# Nanobody substitutions against a carboxymuconolactone decarboxylase family protein

A tyrosine at the start of a helix is the most distinctive residue of this site on a carboxymuconolactone decarboxylase family protein from Senegalimassilia. The binder is a 118-residue nanobody, numbered sequentially along its chain. All structures and binding outcomes here are computed predictions, with no experimental measurement behind them.

Target sequence: MAGHAFRLPGHRRVPRHAARCAKLRQRELVTFCYIAAQGGCDAQAKAHVAANLSVGNTKELLVAAVSSDLPFIGYPRTLNALAAIEDASK

Starting nanobody: QVQLVESGGGLVQAGGSLRLSCAASGSGASGLQYGWYRQAPGKQRDFLAVITTSGLAAYADSVKGRFTISRDNAKNTAYLQMNSLKVEDTAVYYCAASTRSDPDNPYWGQGTQVTVSS

Structure prediction before any mutation:
Amino acid sequence: MAGHAFRLPGHRRVPRHAARCAKLRQRELVTFCYIAAQGGCDAQAKAHVAANLSVGNTKELLVAAVSSDLPFIGYPRTLNALAAIEDASK
Amino acid sequence: QVQLVESGGGLVQAGGSLRLSCAASGSGASGLQYGWYRQAPGKQRDFLAVITTSGLAAYADSVKGRFTISRDNAKNTAYLQMNSLKVEDTAVYYCAASTRSDPDNPYWGQGTQVTVSS
């Protein structure tokens, strides 16, 4: 869900550029998490790590997202997702 | 053939700490990535934490902030530092290890018992 600061008193909204950047960062993060959960898509996972970094998401954020999915995706998929993060961050 | 031996388990009071070790030996024991699981009687096995060959780690939410996985490559050993232990942490703790290229076929240890008393 995009940020809610856009409706603060005083008629001012978050600038549309900043809101679009936040939405793009969230979309890229969610896409990476889906790819990691599917498994068997190591090249695609690495590409989506790179896409996340290019829109300003951090390595630490990607690791946190993988950690949140850890009980659901299991040992091999979690490790492959972390490897993709390592390989794309070089 | 890799063998994994867990150690460091035991009885501890709630709020206390333990450090588990998982020593890998045998041919192929270097360059592994590691994970920790636990299983309490009558419950499903819980996946807790993993660490890559270069040291990048991830944790289940239930233990994040209390447990830390680490590794010592010179000793072919992984560790699980467990702090602020609770009675619900009582379980047999298992180490898993695999090569980076074959994460679907991990080696498993025999387990070490951790019992947290109130």
């Amino acid at each position: 869900m995009a940020g809610h600061a856009f409706r603060l008193p005083g008629h001012r909204r978050v600038p549309r550029h900043a809101a679009r950047c936040a939405k793009l960062r969230q979309r890229e993060l969610v896409t990476f998490c889906y790819i990691a959960a599917q498994g068997g898509c190591d090249a695609q996972a690495k590409a989506h790590v790179a896409a996340n970094l290019s829109v300003g998401n951090t390595k630490e954020l990607l690791v946190a997202a993988v950690s949140s999915d850890l009980p659901f995706i299991g040992y091999p998929r979690t490790l492959n997702a972390l490897a993709a993060i390592e390989d794309a961050s070089k | 053939q890799v063998q994994l031996v867990e150690s460091g388990g035991g009885l501890v009071q709630a709020g206390g700490s333990l450090r588990l070790s998982c020593a890998a030996s045998g041919s192929g024991a270097s360059g592994l990535q590691y994970g920790w699981y636990r299983q309490a009687p009558g419950k499903q096995r819980d996946f807790l934490a993993v660490i890559t060959t270069s040291g990048l780690a991830a944790y289940a939410d239930s233990v994040k902030g209390r447990f830390t996985i680490s590794r010592d490559n010179a000793k072919n050993t992984a560790y699980l530092q467990m702090n602020s232990l609770k009675v619900e942490d009582t379980a047999v703790y298992y180490c898993a290890a695999s090569t980076r290229s074959d994460p679907d076929n991990p080696y498993w240890g025999q387990g070490t018992q951790v019992t947290v008393s109130s």

The target's Tyr75 is surrounded by the nanobody's Gln33, Tyr37, Phe47, Val50, Ala96, Ser98 and Pro106. Nearby, CDR2 lies against a helical surface bearing the target's Leu82 and Glu86. Each candidate is built on, and compared with, the best design so far.

## S98D

Incorporating S98D is predicted to reduce affinity sharply. Ser98, in CDR3, packs against target Tyr75 and makes two hydrogen bonds to it, one involving backbone. With aspartate, no reliable binding arrangement emerges. A larger, charged group probably fits poorly so close to the ring.

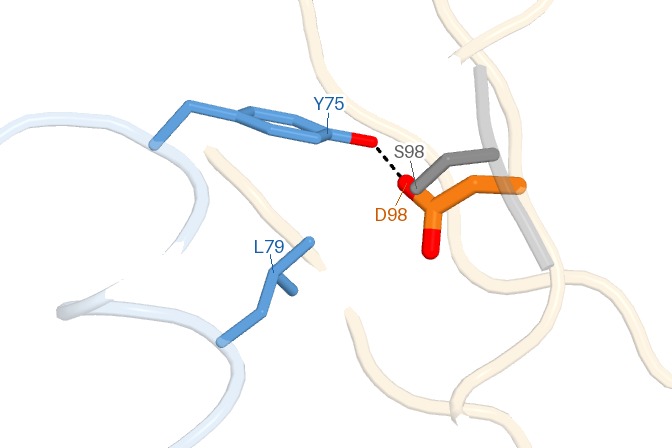
S98D near target Tyr75 and Leu79, with the old side chain gray, the new one orange and target residues blue. The close-ups each come from a single predicted structure, whose polar contacts are dashed; some don't hold up in repeat predictions, and the text doesn't count them.

## T53V

Seemingly, the T53V candidate's predicted affinity is about the same as that of the starting design. Neither threonine nor valine at this CDR2 position keeps any lasting contact with the target, so the hydroxyl appears dispensable. Thr53 stays.

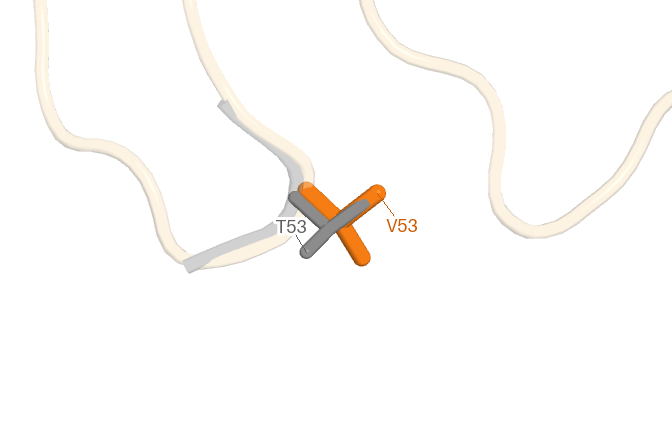
T53V, with no target residue close enough to be drawn.

## S98R

If we introduce S98R, what we expect is looser binding. Serine's close fit against target Tyr75 gives way to a complex that cannot be modelled with confidence. Since both charges fare badly here, size may matter more than sign.

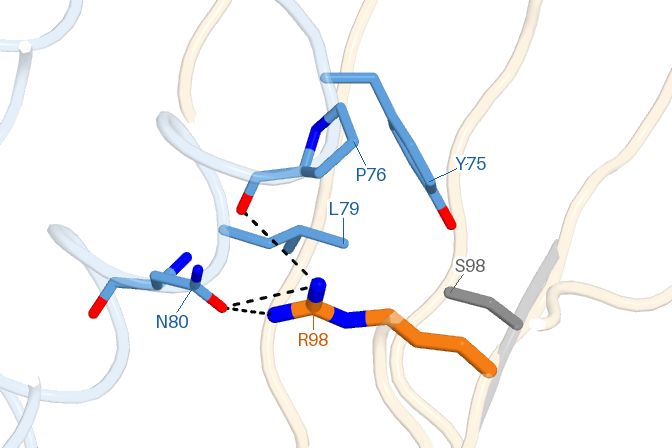
S98R near target Tyr75, Pro76, Leu79 and Asn80.

## V50M

Incorporating V50M greatly reduces computed affinity. Val50, in CDR2, rests on target Tyr75, Thr78 and Leu79, whereas the methionine candidate finds no dependable placement. Methionine is suitably hydrophobic but probably too long for the space. The starting design remains the best so far.

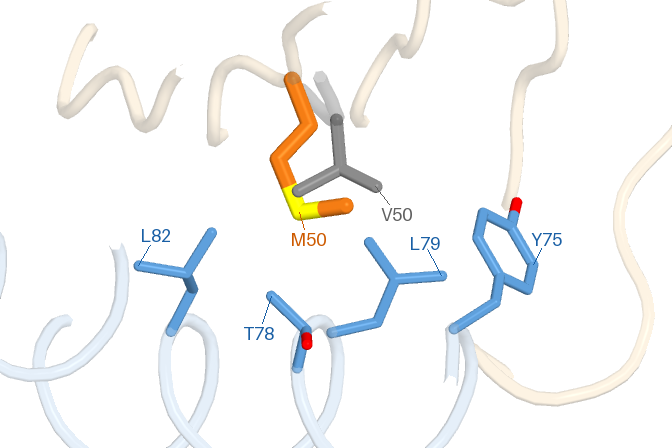
V50M among target Tyr75, Thr78, Leu79 and Leu82.

## S54E/D104Y

The S54E/D104Y candidate's predicted affinity is higher, and both substitutions are carried forward. In CDR2, Ser54's hydrogen bond to target Glu86 is exchanged for a salt bridge from Glu54 to target Lys90, although two negative charges now sit close together. The nanobody's Leu56 also gains a backbone hydrogen bond to Glu86.

In CDR3, Tyr104 packs on target Pro76 as aspartate did, and an aromatic ring is generally a good partner for proline. Because the substitutions arrive together, neither can take the credit.

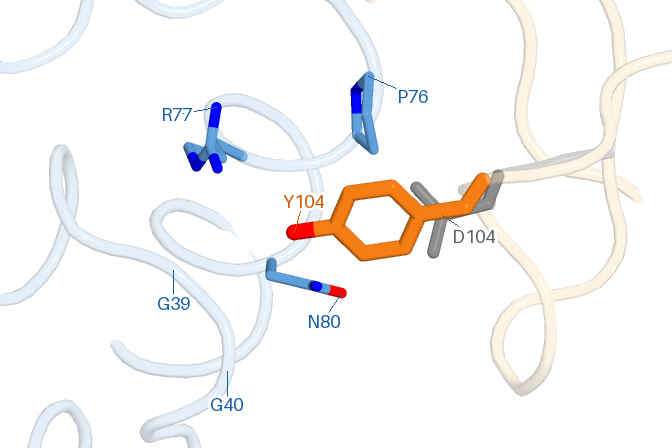
D104Y near target Pro76, Arg77 and Asn80.

## A57L

If we introduce A57L, modelled binding loosens, so Ala57 is retained. This CDR2 alanine only grazes target Val63 and Leu82, and leucine merely brushes Val63. Elsewhere, the nanobody's Val50 loses target Thr78 and Leu56 loses its hydrogen bond to target Glu86, while Arg100 gains one to the backbone of target Ala83. The added bulk may shift the loop without supplying useful packing.

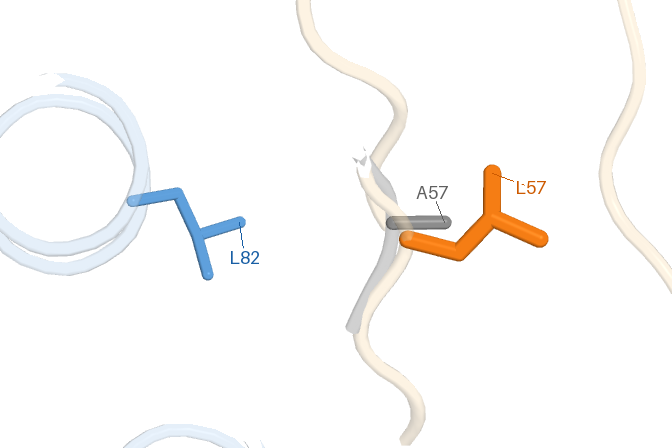
A57L near target Leu82.

## T52I/Y104F

Incorporating T52I/Y104F is expected to reduce affinity, and the pair is dropped. Thr52, in CDR2, packs on target Leu82 and Glu86 and hydrogen-bonds to the latter. Isoleucine adds contact with target Leu79 but cannot make that bond. Also lost are the Glu54 salt bridge and the Leu56 backbone bond, and Glu54 now lies near the like charge of target Asp87.

Phe104 still packs on target Pro76. The disturbed CDR2 contacts suggest position 52 as the cause, but the substitutions are not tested separately.

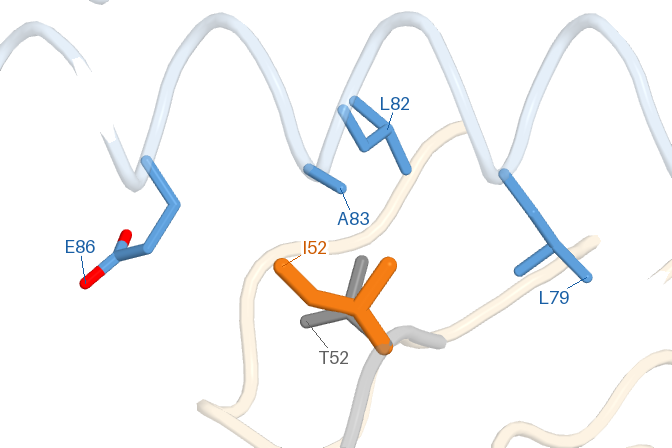
T52I near target Leu79, Leu82, Ala83 and Glu86.

## Q33L/A58T

The Q33L/A58T candidate's computed affinity is far lower. Gln33, in CDR1, makes a backbone hydrogen bond with target Tyr75 and touches Leu79, while Ala58, in CDR2, sits against target Ser67 and Leu82. After substitution, no convincing complex forms. Lost polarity at 33 or crowding at 58 could be responsible, and both original residues stay.

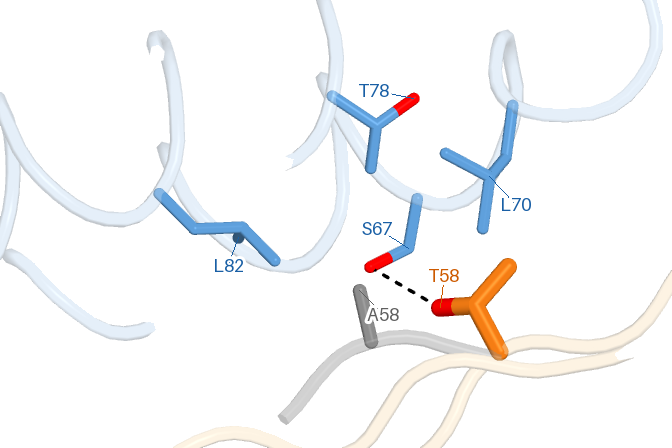
A58T near target Ser67, Leu70, Thr78 and Leu82.

## Y59L

If we introduce Y59L, what we predict is tighter binding, and this becomes the best design so far. Tyr59, in CDR2, makes a backbone hydrogen bond with target Ser67. Leucine only skims Ser67 and Leu70 in this model, but the nanobody's Asp61 gains a hydrogen bond to target Ser68. The benefit may be indirect, arising from how the neighbouring framework settles.

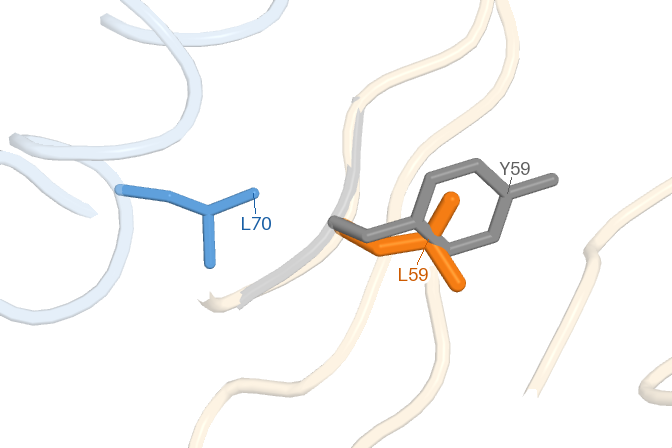
Y59L near target Leu70.

## V50A

Incorporating V50A boosts predicted affinity, and the substitution is kept. Valine touches target Tyr75, Thr78 and Leu79, while alanine reaches only Leu79. However, the framework's Tyr37 gains a hydrogen bond to the Tyr75 backbone, and Phe47 packs on Thr78. Contact with target Glu86 also grows at Glu54 and shrinks at Thr52.

Taken with methionine's result, this suggests a cramped position where a smaller side chain lets its neighbours fit better.

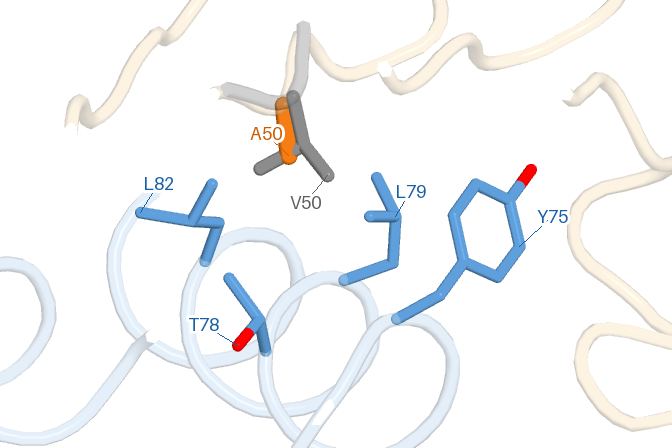
V50A among target Tyr75, Thr78, Leu79 and Leu82.

## S98I

The S98I candidate's modelled affinity is much lower, so Ser98 stays. Isoleucine lacks the hydroxyl that serine offers target Tyr75, and the nanobody has no well-defined position on the target. Charge alone therefore seems unable to explain the sensitivity of this position.

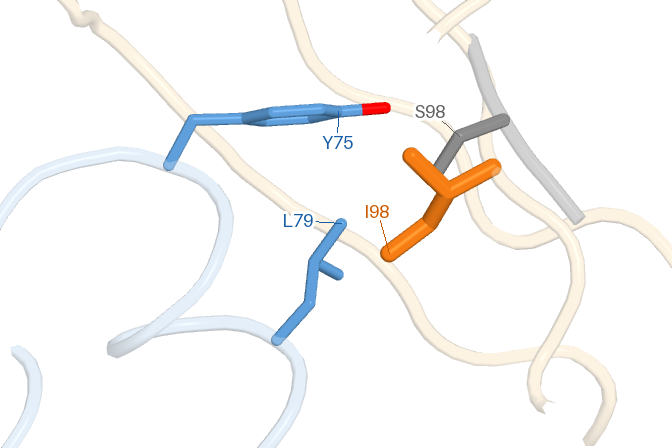
S98I near target Tyr75 and Leu79.

## E54R

If we introduce E54R, predicted binding holds steady, and Glu54 is retained. Both side chains pack on target Glu86. Arginine removes the like-charge pairing with Glu86 but replaces the salt bridge to target Lys90 with another such pairing, and the nanobody's Arg100 now lies near target Lys46. With opposite charges flanking position 54, gains and losses may cancel.

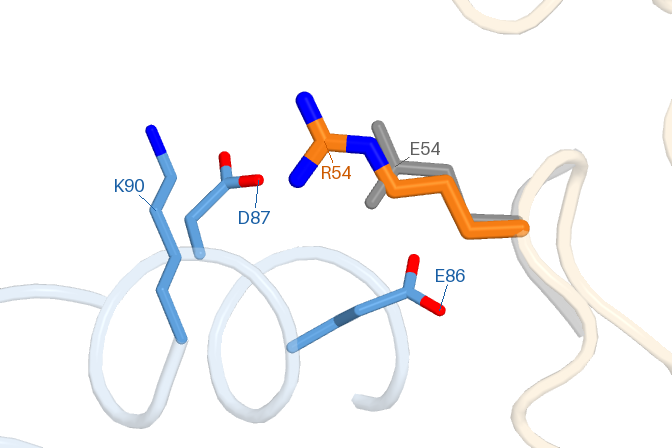
E54R near target Glu86, Asp87 and Lys90.

## L59I

Incorporating L59I is not expected to alter affinity appreciably, so Leu59 stays. In the best design so far, leucine does make the backbone hydrogen bond with target Ser67, whereas isoleucine only brushes Ser67 and Leu70. The nanobody's Ala60 loses target Pro71, and Thr52 regains packing on target Glu86. Either aliphatic isomer appears acceptable.

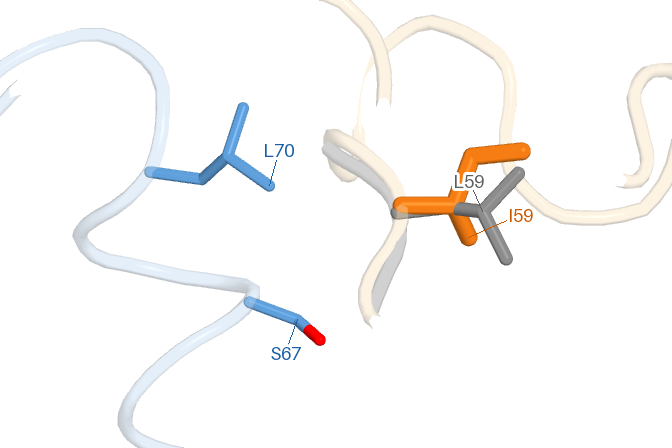
L59I near target Ser67 and Leu70.

## T52N/L59F

The T52N/L59F candidate's predicted affinity is lower, and neither substitution is kept. Asn52 loses threonine's hydrogen bond to target Glu86 and its packing on Leu82, making only glancing contacts. The nanobody's Leu56 lets go of Glu86, and Glu54 loses its salt bridge to target Lys90.

Phe59 preserves the backbone bond with target Ser67. The damage again clusters around position 52, though restoring an aromatic ring at 59 may contribute.

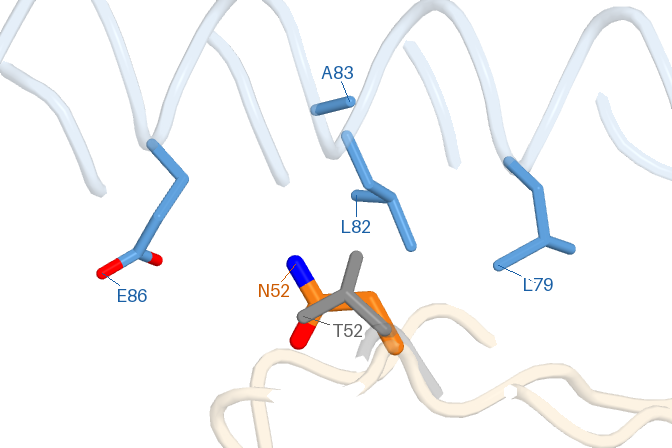
T52N near target Leu79, Leu82, Ala83 and Glu86.

## A58R

If we introduce A58R, what we expect is far looser binding, so Ala58 remains. Its methyl group rests on target Leu82, and with arginine no credible complex is obtained. A long, charged side chain probably has no room against this largely hydrophobic surface.

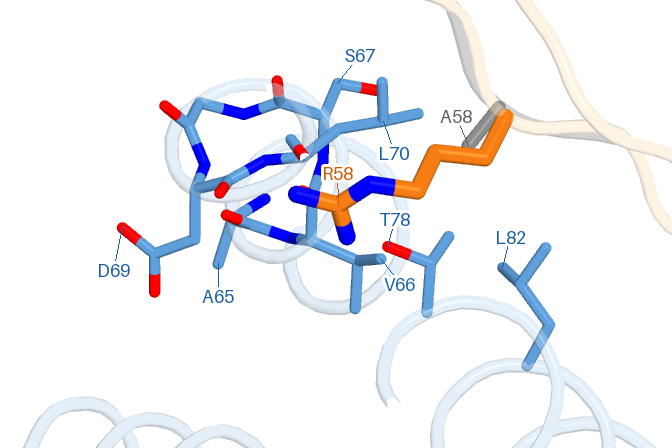
A58R laid onto the earlier design's pose, near target Val66, Ser67, Leu70, Thr78 and Leu82.

## S98F

Incorporating S98F is predicted to reduce affinity severely, and it is discarded. A phenyl ring might in principle stack on target Tyr75, but serine's hydrogen bonds and packing give way to an unresolved interface. Every replacement tried here is larger than serine and lacks its hydroxyl, so either property could be decisive.

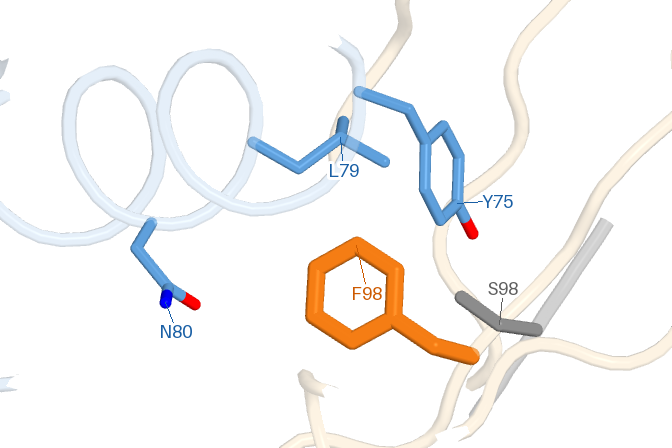
S98F near target Tyr75, Leu79 and Asn80.

## R100T

Seemingly, the R100T candidate's computed affinity is unchanged, and Arg100 stays. This CDR3 arginine forms a salt bridge with target Asp87, while threonine makes no persistent contact. The bridge may be worth little because water competes for both charges.

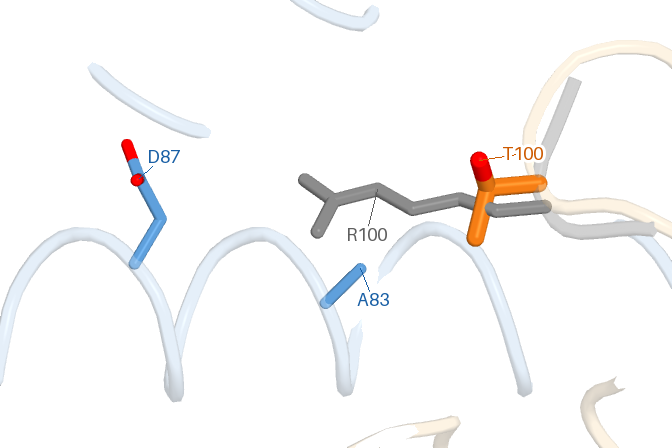
R100T near target Ala83 and Asp87.

## The resulting design

The best design overall carries V50A/S54E/Y59L/D104Y. Its modelled interface is well defined, and it is predicted to bind far better than the starting nanobody.

Final sequence: QVQLVESGGGLVQAGGSLRLSCAASGSGASGLQYGWYRQAPGKQRDFLAAITTEGLAALADSVKGRFTISRDNAKNTAYLQMNSLKVEDTAVYYCAASTRSDPYNPYWGQGTQVTVSS

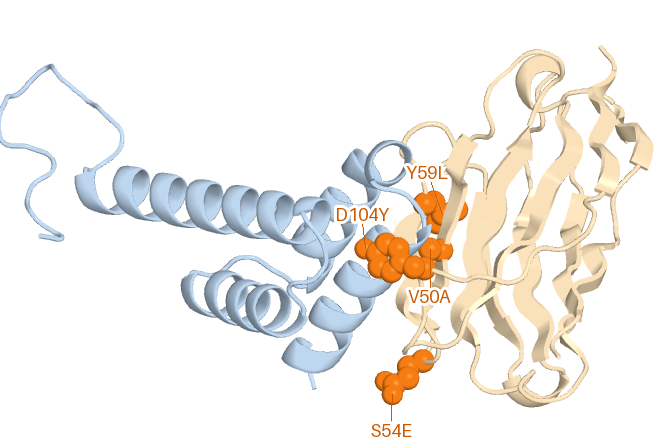
The final complex, with the target pale blue, the nanobody pale orange and the side chains that differ from the start as orange spheres.

## What the target wants from a binder

The predictions favor a close fit around target Tyr75, with the nanobody's aromatic Tyr37 and Phe47 against it, Gln33 alongside, serine at 98 and alanine at 50. They also favor keeping alanine at 57 and 58.

Along the target helix, they support Leu56 for hydrophobic packing and Thr52 for its hydrogen bond to Glu86, although threonine is only replaced in paired substitutions. Position 59 does best with leucine or isoleucine. Tyr104 on target Pro76 is favored in combination with Glu54.

Positions 53, 54 and 100 appear more forgiving, and neither salt bridge in the final design seems essential. What the predictions most consistently disfavor is added bulk at 50, 57, 58 and 98, whether charged or hydrophobic.